The binder covers a strand near the C-terminal end of its target, a PKD domain-containing protein from Angustibacter, along with a neighbouring patch of loops and short strands. It is a minibinder of 69 residues.

Target sequence: MTRALVQRAFRELHFAHPQVHVQPEGNVTLVNLPTYYEVRWPTAGFQPGEVATVRLLGRTVRVRPRAVSYTYRFGDGSRLGPTSDAGGPYPTGRVRHTYERTGDLPVSIEATYTGDYQLGGGNWEPIDVSVPITGDAVTVEVRQARARLEAASR

Starting binder sequence: RELDVEELREYLRRAKDDPDLVQFLHSKGRSLPRDADGQELLAALIRDSEDSFSFFVGDHRIRVDIFRD

In silico complex, binder last:
């Protein structure tokens, strides 16, 4: 069993595509409001840590993906990454972006996968290849808010 | 005077039970969890692309306009 066969099988796996989770919920945000982003994993495809079993040259090979980095594309030409930070919710999430202009912007996350493989119940060994997977873009609507404080008129 | 968006979020948190806000959300077919924070309330209020609403905090009315441009 050659490493090259395992590497080819790994490149051909149907990896889970990273999904964009946005706060504010509903994918509408405001100019000057920090927008929070987080990676979410769909059930379709092999997620990080989900073992896939393949047959190669009559042998059973187990493959275990790992997400090693993310790149966030915020739709306004800016990006963050590669980073190991999968983001999080308001107020503690560390993946944040503040937009300066209104627009309907495509936001996407690219995950870079590597993994390990196991032959016949032996030790797990690194595959030593990386596969970039870009998830589907979501539209983030950036709007302007003007808020004024006025004396009560009752 | 004009509030920045983070001040707005904080005022919303303090006014989440304001009758005008509750009525506005109800008119949109929305309600909020009892423990909603300012970010959740803001998300519920800005879901339409262009809108206007107001609410009270103490003796002040806060008037908010949301627009695309």
């Amino acid at each position: 069993m050659t490493r090259a066969l395992v590497q080819r099988a790994f490149r051909e796996l149907h990896f889970a595509h990273p999904q964009v989770h946005v706060q504010p919920e509903g994918n509408v945000t405001l100019v000057n409001l920090p927008t929070y982003y987080e990676v979410r994993w769909p059930t379709a495809g092999f997620q990080p840590g989900e073992v896939a079993t393949v047959r190669l040259l009559g042998r059973t090979v187990r493959v275990r993906p790992r997400a090693v980095s993310y790149t966030y594309r915020f739709g306004d030409g800016s990006r963050l990454g590669p980073t190991s930070d999968a983001g999080g919710p308001y107020p503690t999430g560390r993946v944040r972006h503040t937009y300066e202009r209104t627009g309907d912007l495509p936001v996407s996350i690219e995950a870079t996968y590597t993994g390990d493989y196991q032959l016949g119940g032996g030790n797990w060994e690194p595959i030593d290849v990386s596969v970039p997977i870009t998830g589907d873009a979501v539209t983030v609507e950036v709007r302007q808010a003007r808020a004024r404080l006025e004396a009560a008129s009752r | 005077r004009e509030l920045d968006v983070e001040e707005l979020r904080e005022y919303l948190r303090r006014a989440k039970d304001d009758p005008d806000l509750v009525q506005f959300l109800h008119s949109k077919g929305r309600s909020l969890p009892r423990d909603a924070d300012g970010q959740e309330l803001l998300a519920a209020l800005i879901r339409d692309s262009e809108d206007s609403f107001s609410f009270f905090v103490g003796d002040h009315r806060i008037r908010v306009d949301i627009f695309r441009d």

The structures and binding effects described here are a prediction model's estimates, and none has been measured. Each mutant is made from, and compared with, the working design, meaning the best binder so far. Substituted residues belong to the binder, and the partners they touch belong to the target.

Problem: Asp37, in a binder loop, rests against the target's Tyr90. What happens on changing Asp37 to Trp?

Solution: The modelled interaction gets weaker. Trp37 finds no stable partner, so the contact with Tyr90 is gone. The large ring may simply not fit this loop site.

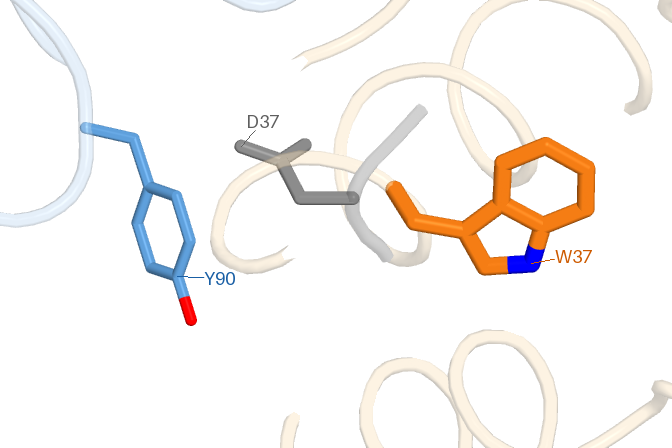
Asp37 to Trp beside Tyr90, with the old side chain gray, the new one orange and target residues blue. The close-ups each come from a single predicted structure, whose polar contacts are dashed; the text goes by what most predictions agree on, which may be fewer bonds.

Problem: Arg61, in the binder's third strand, makes a backbone hydrogen bond with Glu150. How does Arg61 to Asn fare?

Solution: It brings a predicted loss. The backbone bond survives, so the contacts do not explain the result. Perhaps positive charge helps near Glu150, or asparagine suits a strand less well.

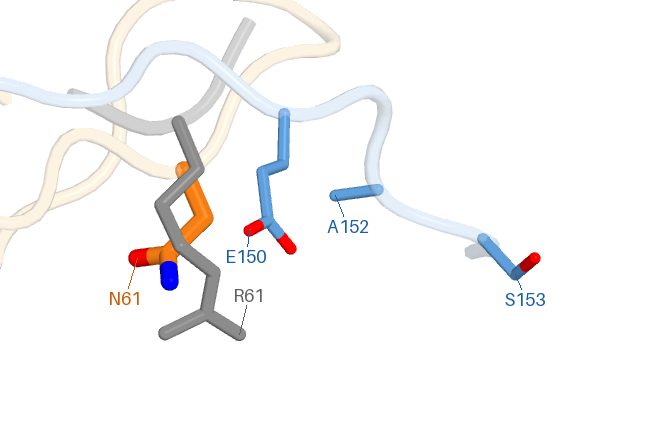
Arg61 to Asn, with the target's Glu150, Ala152 and Ser153.

Problem: Ile46, on the binder's third helix, lies against Val28, Thr29 and Leu30. What follows from Ile46 to Tyr?

Solution: The modelled interaction is about unchanged. Tyr46 keeps that packing and adds hydrogen bonds with Val28's backbone and with Arg143. The binder's Leu3 and Leu8 leave Ala147, however, so gains and losses may cancel.

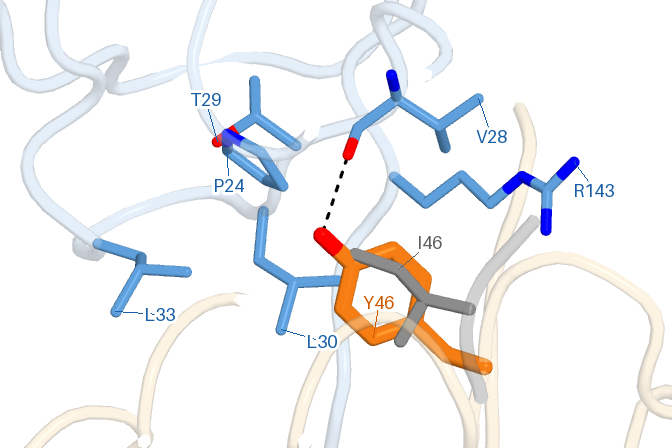
Ile46 to Tyr among the target's Val28, Thr29, Leu30 and Arg143.

Problem: Arg1, in the binder's first strand, pairs through its backbone with Leu149. What does Arg1 to Trp do?

Solution: The result is a predicted loss. Trp1 keeps the pairing and leans on Leu149, while the binder's Arg68 loses its salt bridge to Asp104. The cause is unclear, but added nonpolar contact evidently does not guarantee a gain.

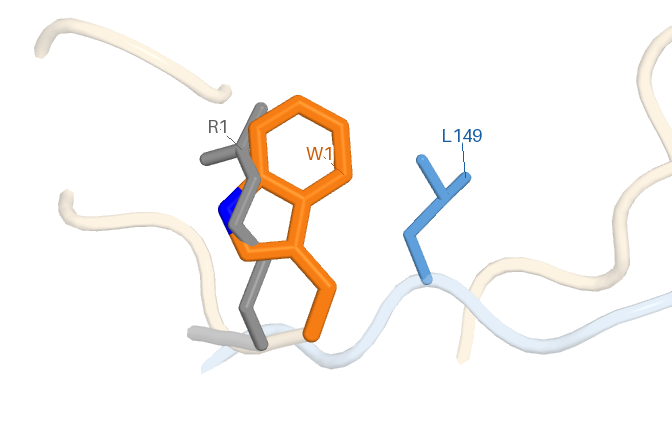
Arg1 to Trp next to the target's Leu149.

Problem: On the third helix, Gln39 touches Tyr90 and Ile46 touches Val28 through Leu30. What if Gln39 to Val is combined with Ile46 to Trp?

Solution: The modelled interaction weakens. Val39 now meets Pro24, Leu30 and Leu33, while Trp46 leaves the old patch for Glu141 and Arg143. The helix seems to sit differently, and either substitution could be responsible.

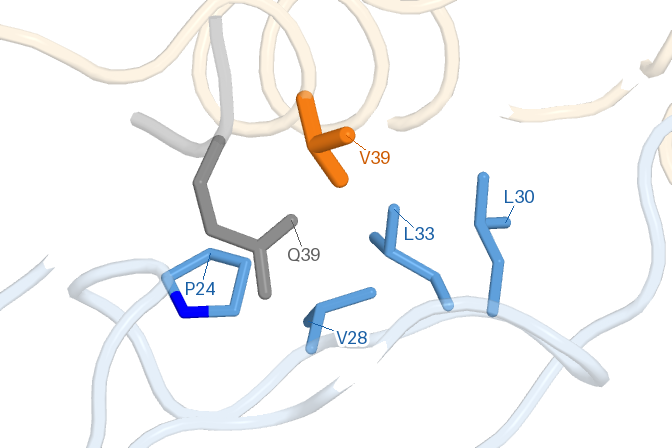
Gln39 to Val near the target's Pro24, Leu30 and Leu33, with the old binder overlaid on the new pose.

Problem: Glu6, on the first helix, touches Pro34. Arg68, in the binder's tail, forms a backbone hydrogen bond to Thr102 and a salt bridge to Asp104, close to the like-charged Arg143. What comes of Glu6 to Arg with Arg68 to Ser?

Solution: Little change is predicted. Arg6 still touches Pro34, and Ser68 keeps the Thr102 bond while hydrogen-bonding to Arg143. That new bond, with relief of charge repulsion, may offset the missing salt bridge.

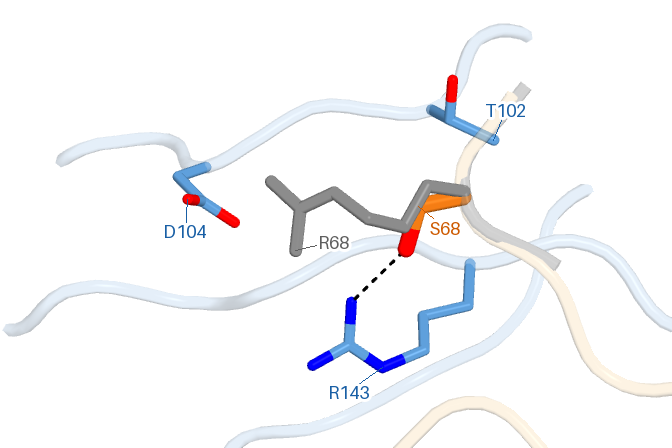
Arg68 to Ser, with the target's Thr102, Asp104 and Arg143.

Problem: Ile66, in the third strand, sits against Arg143 and Ala145, and Arg68 holds Thr102 and Asp104. How does Ile66 to Val with Arg68 to Tyr compare?

Solution: This mutant shows a predicted loss. The shorter Val66 no longer reaches Ala145, and Tyr68 trades Thr102 and Asp104 for Glu141 and Arg143. Either change could loosen this end of the strand.

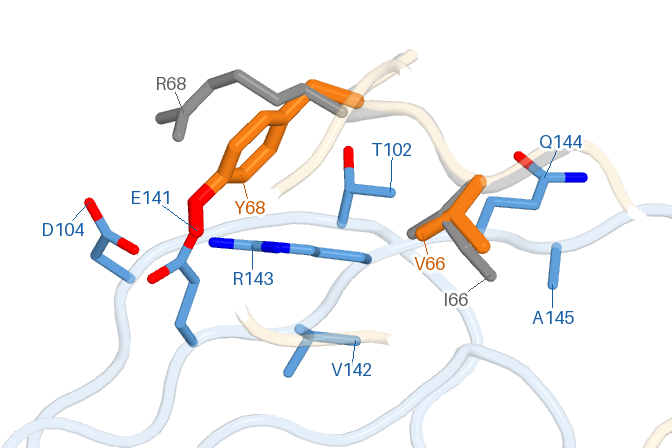
Ile66 to Val and Arg68 to Tyr near the target's Thr102, Asp104, Glu141, Arg143 and Ala145.

Problem: Phe56, in the second strand, grazes Ala152 and Arg154, while Asp65, in the third, pairs with the backbone of Arg146. What is the effect of Phe56 to Glu with Asp65 to Arg?

Solution: The modelled interaction holds roughly level. Glu56 only brushes Ala152, and Arg65 keeps the pairing despite bringing positive charge near Arg146. The backbone probably matters more than the side chain at position 65.

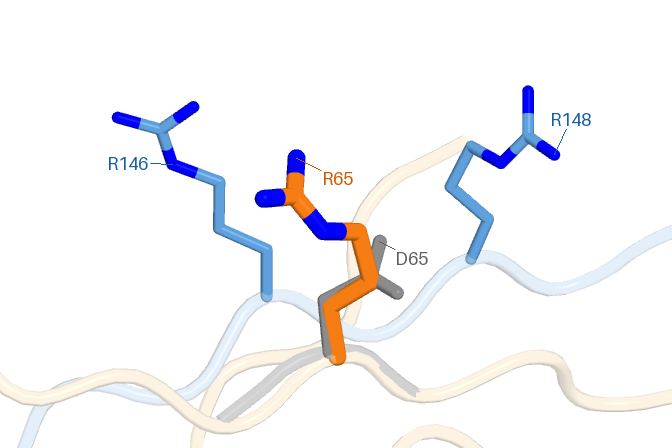
Asp65 to Arg beside the target's Arg146 and Arg148.

Problem: Glu2, in the first strand, lightly touches Arg146, Ala147 and Arg148, and Asp37 rests on Tyr90. What happens with Glu2 to Gln and Asp37 to Met?

Solution: A loss is predicted. Gln2 barely reaches the target, though Met37 contacts Tyr90 and Pro91. Both substitutions remove a negative charge, which may matter especially at position 2, beside the target's arginines.

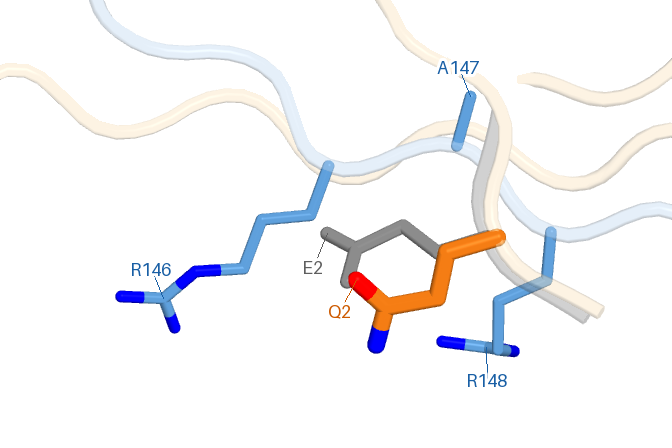
Glu2 to Gln opposite the target's Arg146, Ala147 and Arg148.

Problem: With Glu2 again near those arginines and Asp37 on Tyr90, what about Glu2 to Asn with Asp37 to Leu?

Solution: Here too the modelled interaction gets weaker. Asn2 makes only glancing contact, and Leu37 stays on Tyr90. The blame cannot be divided, but every mutant with a nonpolar residue at 37 has fallen behind, suggesting that aspartate suits this loop.

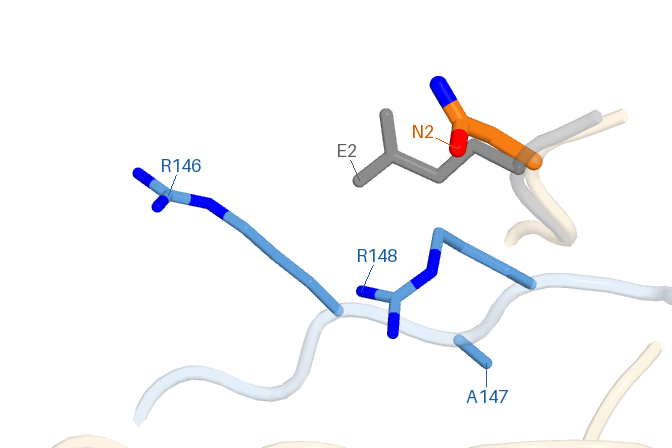
Glu2 to Asn opposite the target's Arg146, Ala147 and Arg148.

Problem: Asp65 meets Arg146 backbone to backbone. What does Asp65 to Tyr do on its own?

Solution: It makes no clear predicted difference. Tyr65 keeps the same hydrogen bond, supporting the idea that this position works through its main chain. The starting binder remains the working design.

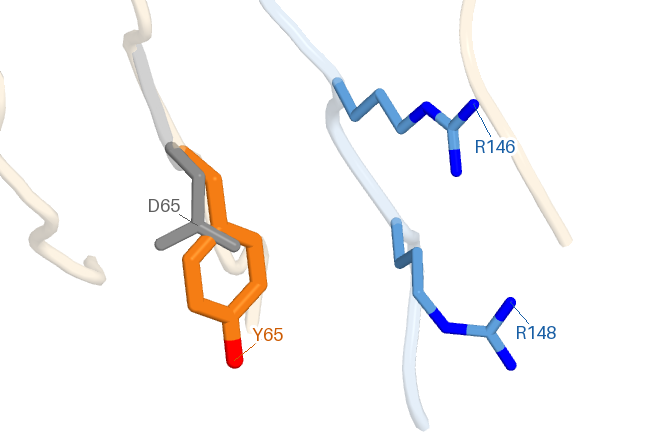
Asp65 to Tyr beside the target's Arg146 and Arg148.

Problem: Gln39 touches Tyr90, and His60, in the third strand, touches Leu149. How does Gln39 to Trp with His60 to Glu perform?

Solution: The modelled interaction gets stronger, and both substitutions enter the working design. Trp39 nestles among Gln23, Pro24, Leu33, Tyr36 and Tyr90 and hydrogen-bonds to the backbone of Pro34. Glu60 still touches Leu149, and the binder's Asp37 gains a hydrogen bond to Tyr90. A broad ring with an NH donor plausibly suits this largely nonpolar hollow, although no mutant separates its effect from that of Glu60.

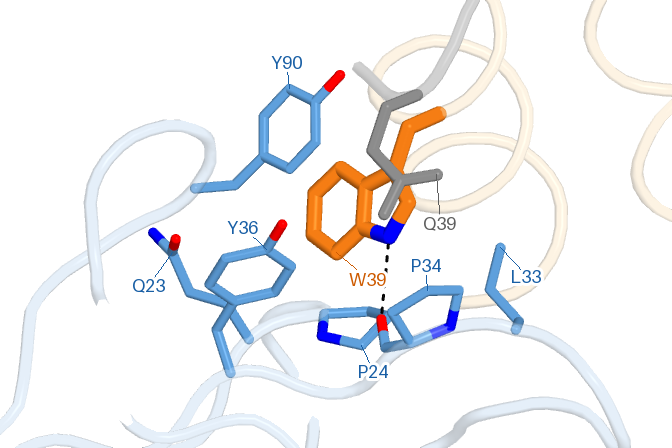
Gln39 to Trp among the target's Gln23, Pro24, Leu33, Pro34, Tyr36 and Tyr90, with the old binder overlaid on the new pose.

Problem: Val64, in the third strand, packs against Ala147. What results from Val64 to Ile?

Solution: There is a predicted gain, and Ile64 is carried forward. Ile64 itself only skims Arg146 and Ala147, but the binder's Ile62 now reaches Ala147, and Asp20 replaces Asp18 as the binder's salt-bridge partner for Arg154. The benefit may be indirect, with the extra carbon adjusting how the binder packs.

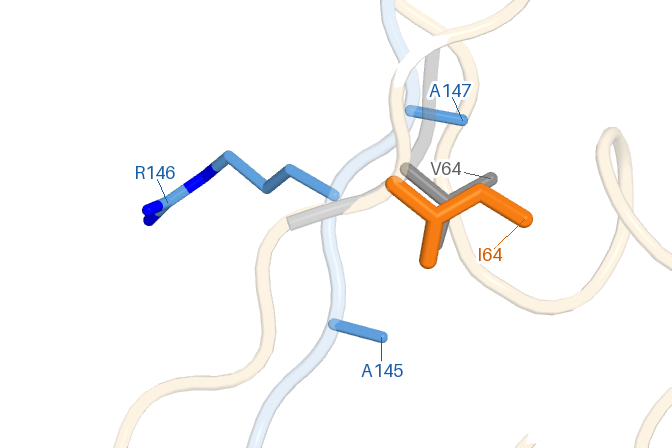
Val64 to Ile facing the target's Ala145, Arg146 and Ala147.

Problem: Phe56 now lies against Ala152 and Arg154, while Arg68 contacts Thr102, Asp104 and Arg143. What follows from Phe56 to Arg with Arg68 to Lys?

Solution: The pair gives a predicted loss. Arg56 scarcely touches Ala152, and the binder's Asp20 loses Arg154. Lys68 forms salt bridges with Asp104 and Glu141 but gives up Thr102. Lost packing at 56 or the missing Thr102 bond could each contribute.

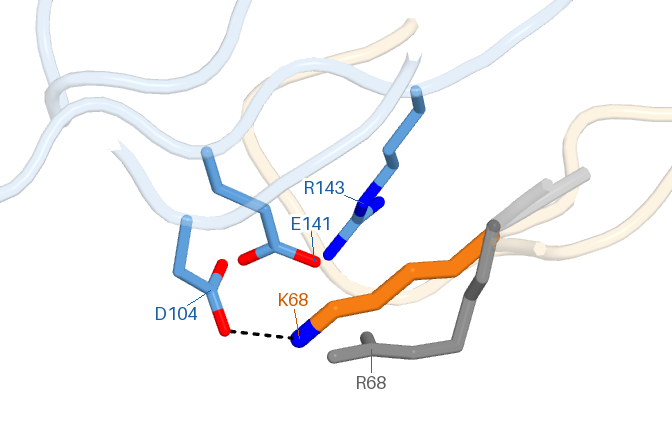
Arg68 to Lys, with the target's Asp104, Glu141 and Arg143.

Problem: Ala43, on the third helix, sits against Pro24. What does Ala43 to Leu do?

Solution: The modelled interaction becomes much weaker. Leu43 still touches Pro24, but the binder's salt bridges from Glu2 to Arg148 and Asp20 to Arg154 disappear. There is probably too little room for leucine, so the binder shifts.

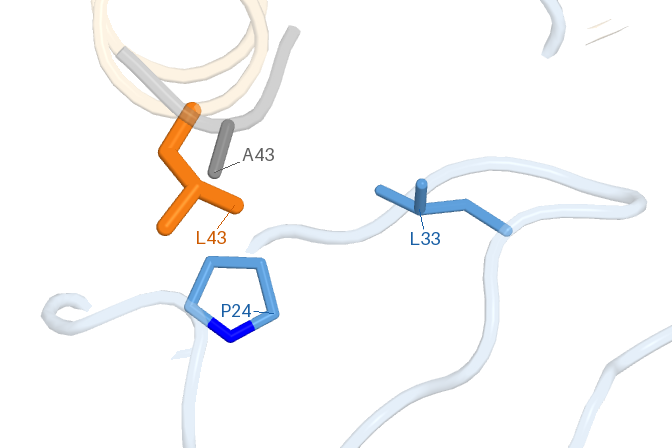
Ala43 to Leu near the target's Pro24 and Leu33.

Problem: Arg63, midway along the third strand, pairs with the backbone of Arg148. How does Arg63 to Pro turn out?

Solution: The predicted loss is large. Pro63 retains a backbone bond to Arg148 and touches Glu150, but the binder's Ile62 leaves Ala147 and Leu3 leaves Leu149. Proline lacks an amide hydrogen and restricts the backbone, so it likely distorts the strand pairing.

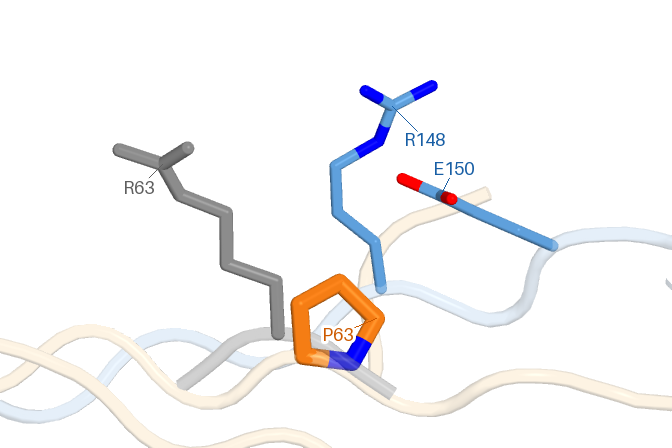
Arg63 to Pro opposite the target's Arg148 and Glu150.

The best design carries Gln39 to Trp, His60 to Glu and Val64 to Ile. Its modelled interaction is much stronger than the starting binder's, and its interface is predicted with confidence.

Final binder sequence: RELDVEELREYLRRAKDDPDLVQFLHSKGRSLPRDADGWELLAALIRDSEDSFSFFVGDERIRIDIFRD

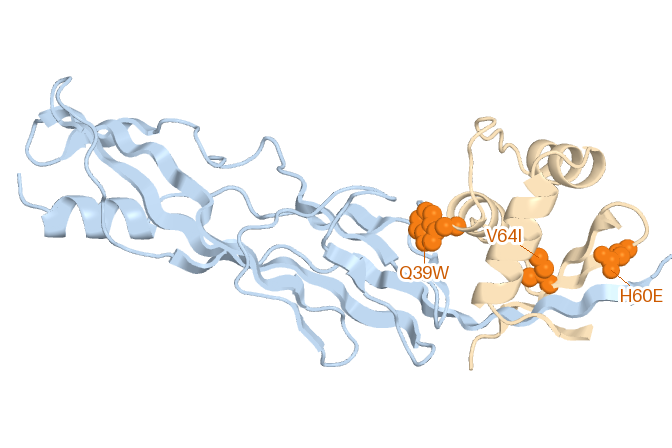
The final complex, with the target pale blue, the binder pale orange and side chains that differ from the start as orange spheres.

The predictions favor a binder that pairs with the target's Gln144 to Ala152 stretch through its backbone, using binder positions 1 and 3 on one side and 59, 61, 63, 65 and 67 on the other. Position 65 tolerates varied side chains, whereas 61 prefers arginine to asparagine and 63 should avoid proline. Nonpolar side chains at 3, 62 and 66 cover the target's Ala145, Ala147 and Leu149, and isoleucine beats valine at 64.

On the helix, the predictions favor tryptophan at 39 for the hollow by the target's Tyr36 and Tyr90, tested only alongside Glu60. They also favor a small residue at 43 against Pro24, and isoleucine or tyrosine at 46 over Val28 to Leu30. Around the rim, the binder's acidic Glu2 and Asp20 complement the target's Arg148 and Arg154, and its bond from position 68 to Thr102 appears worth keeping. The models argue against tryptophan at 1, nonpolar replacements for Asp37 and added bulk at 43.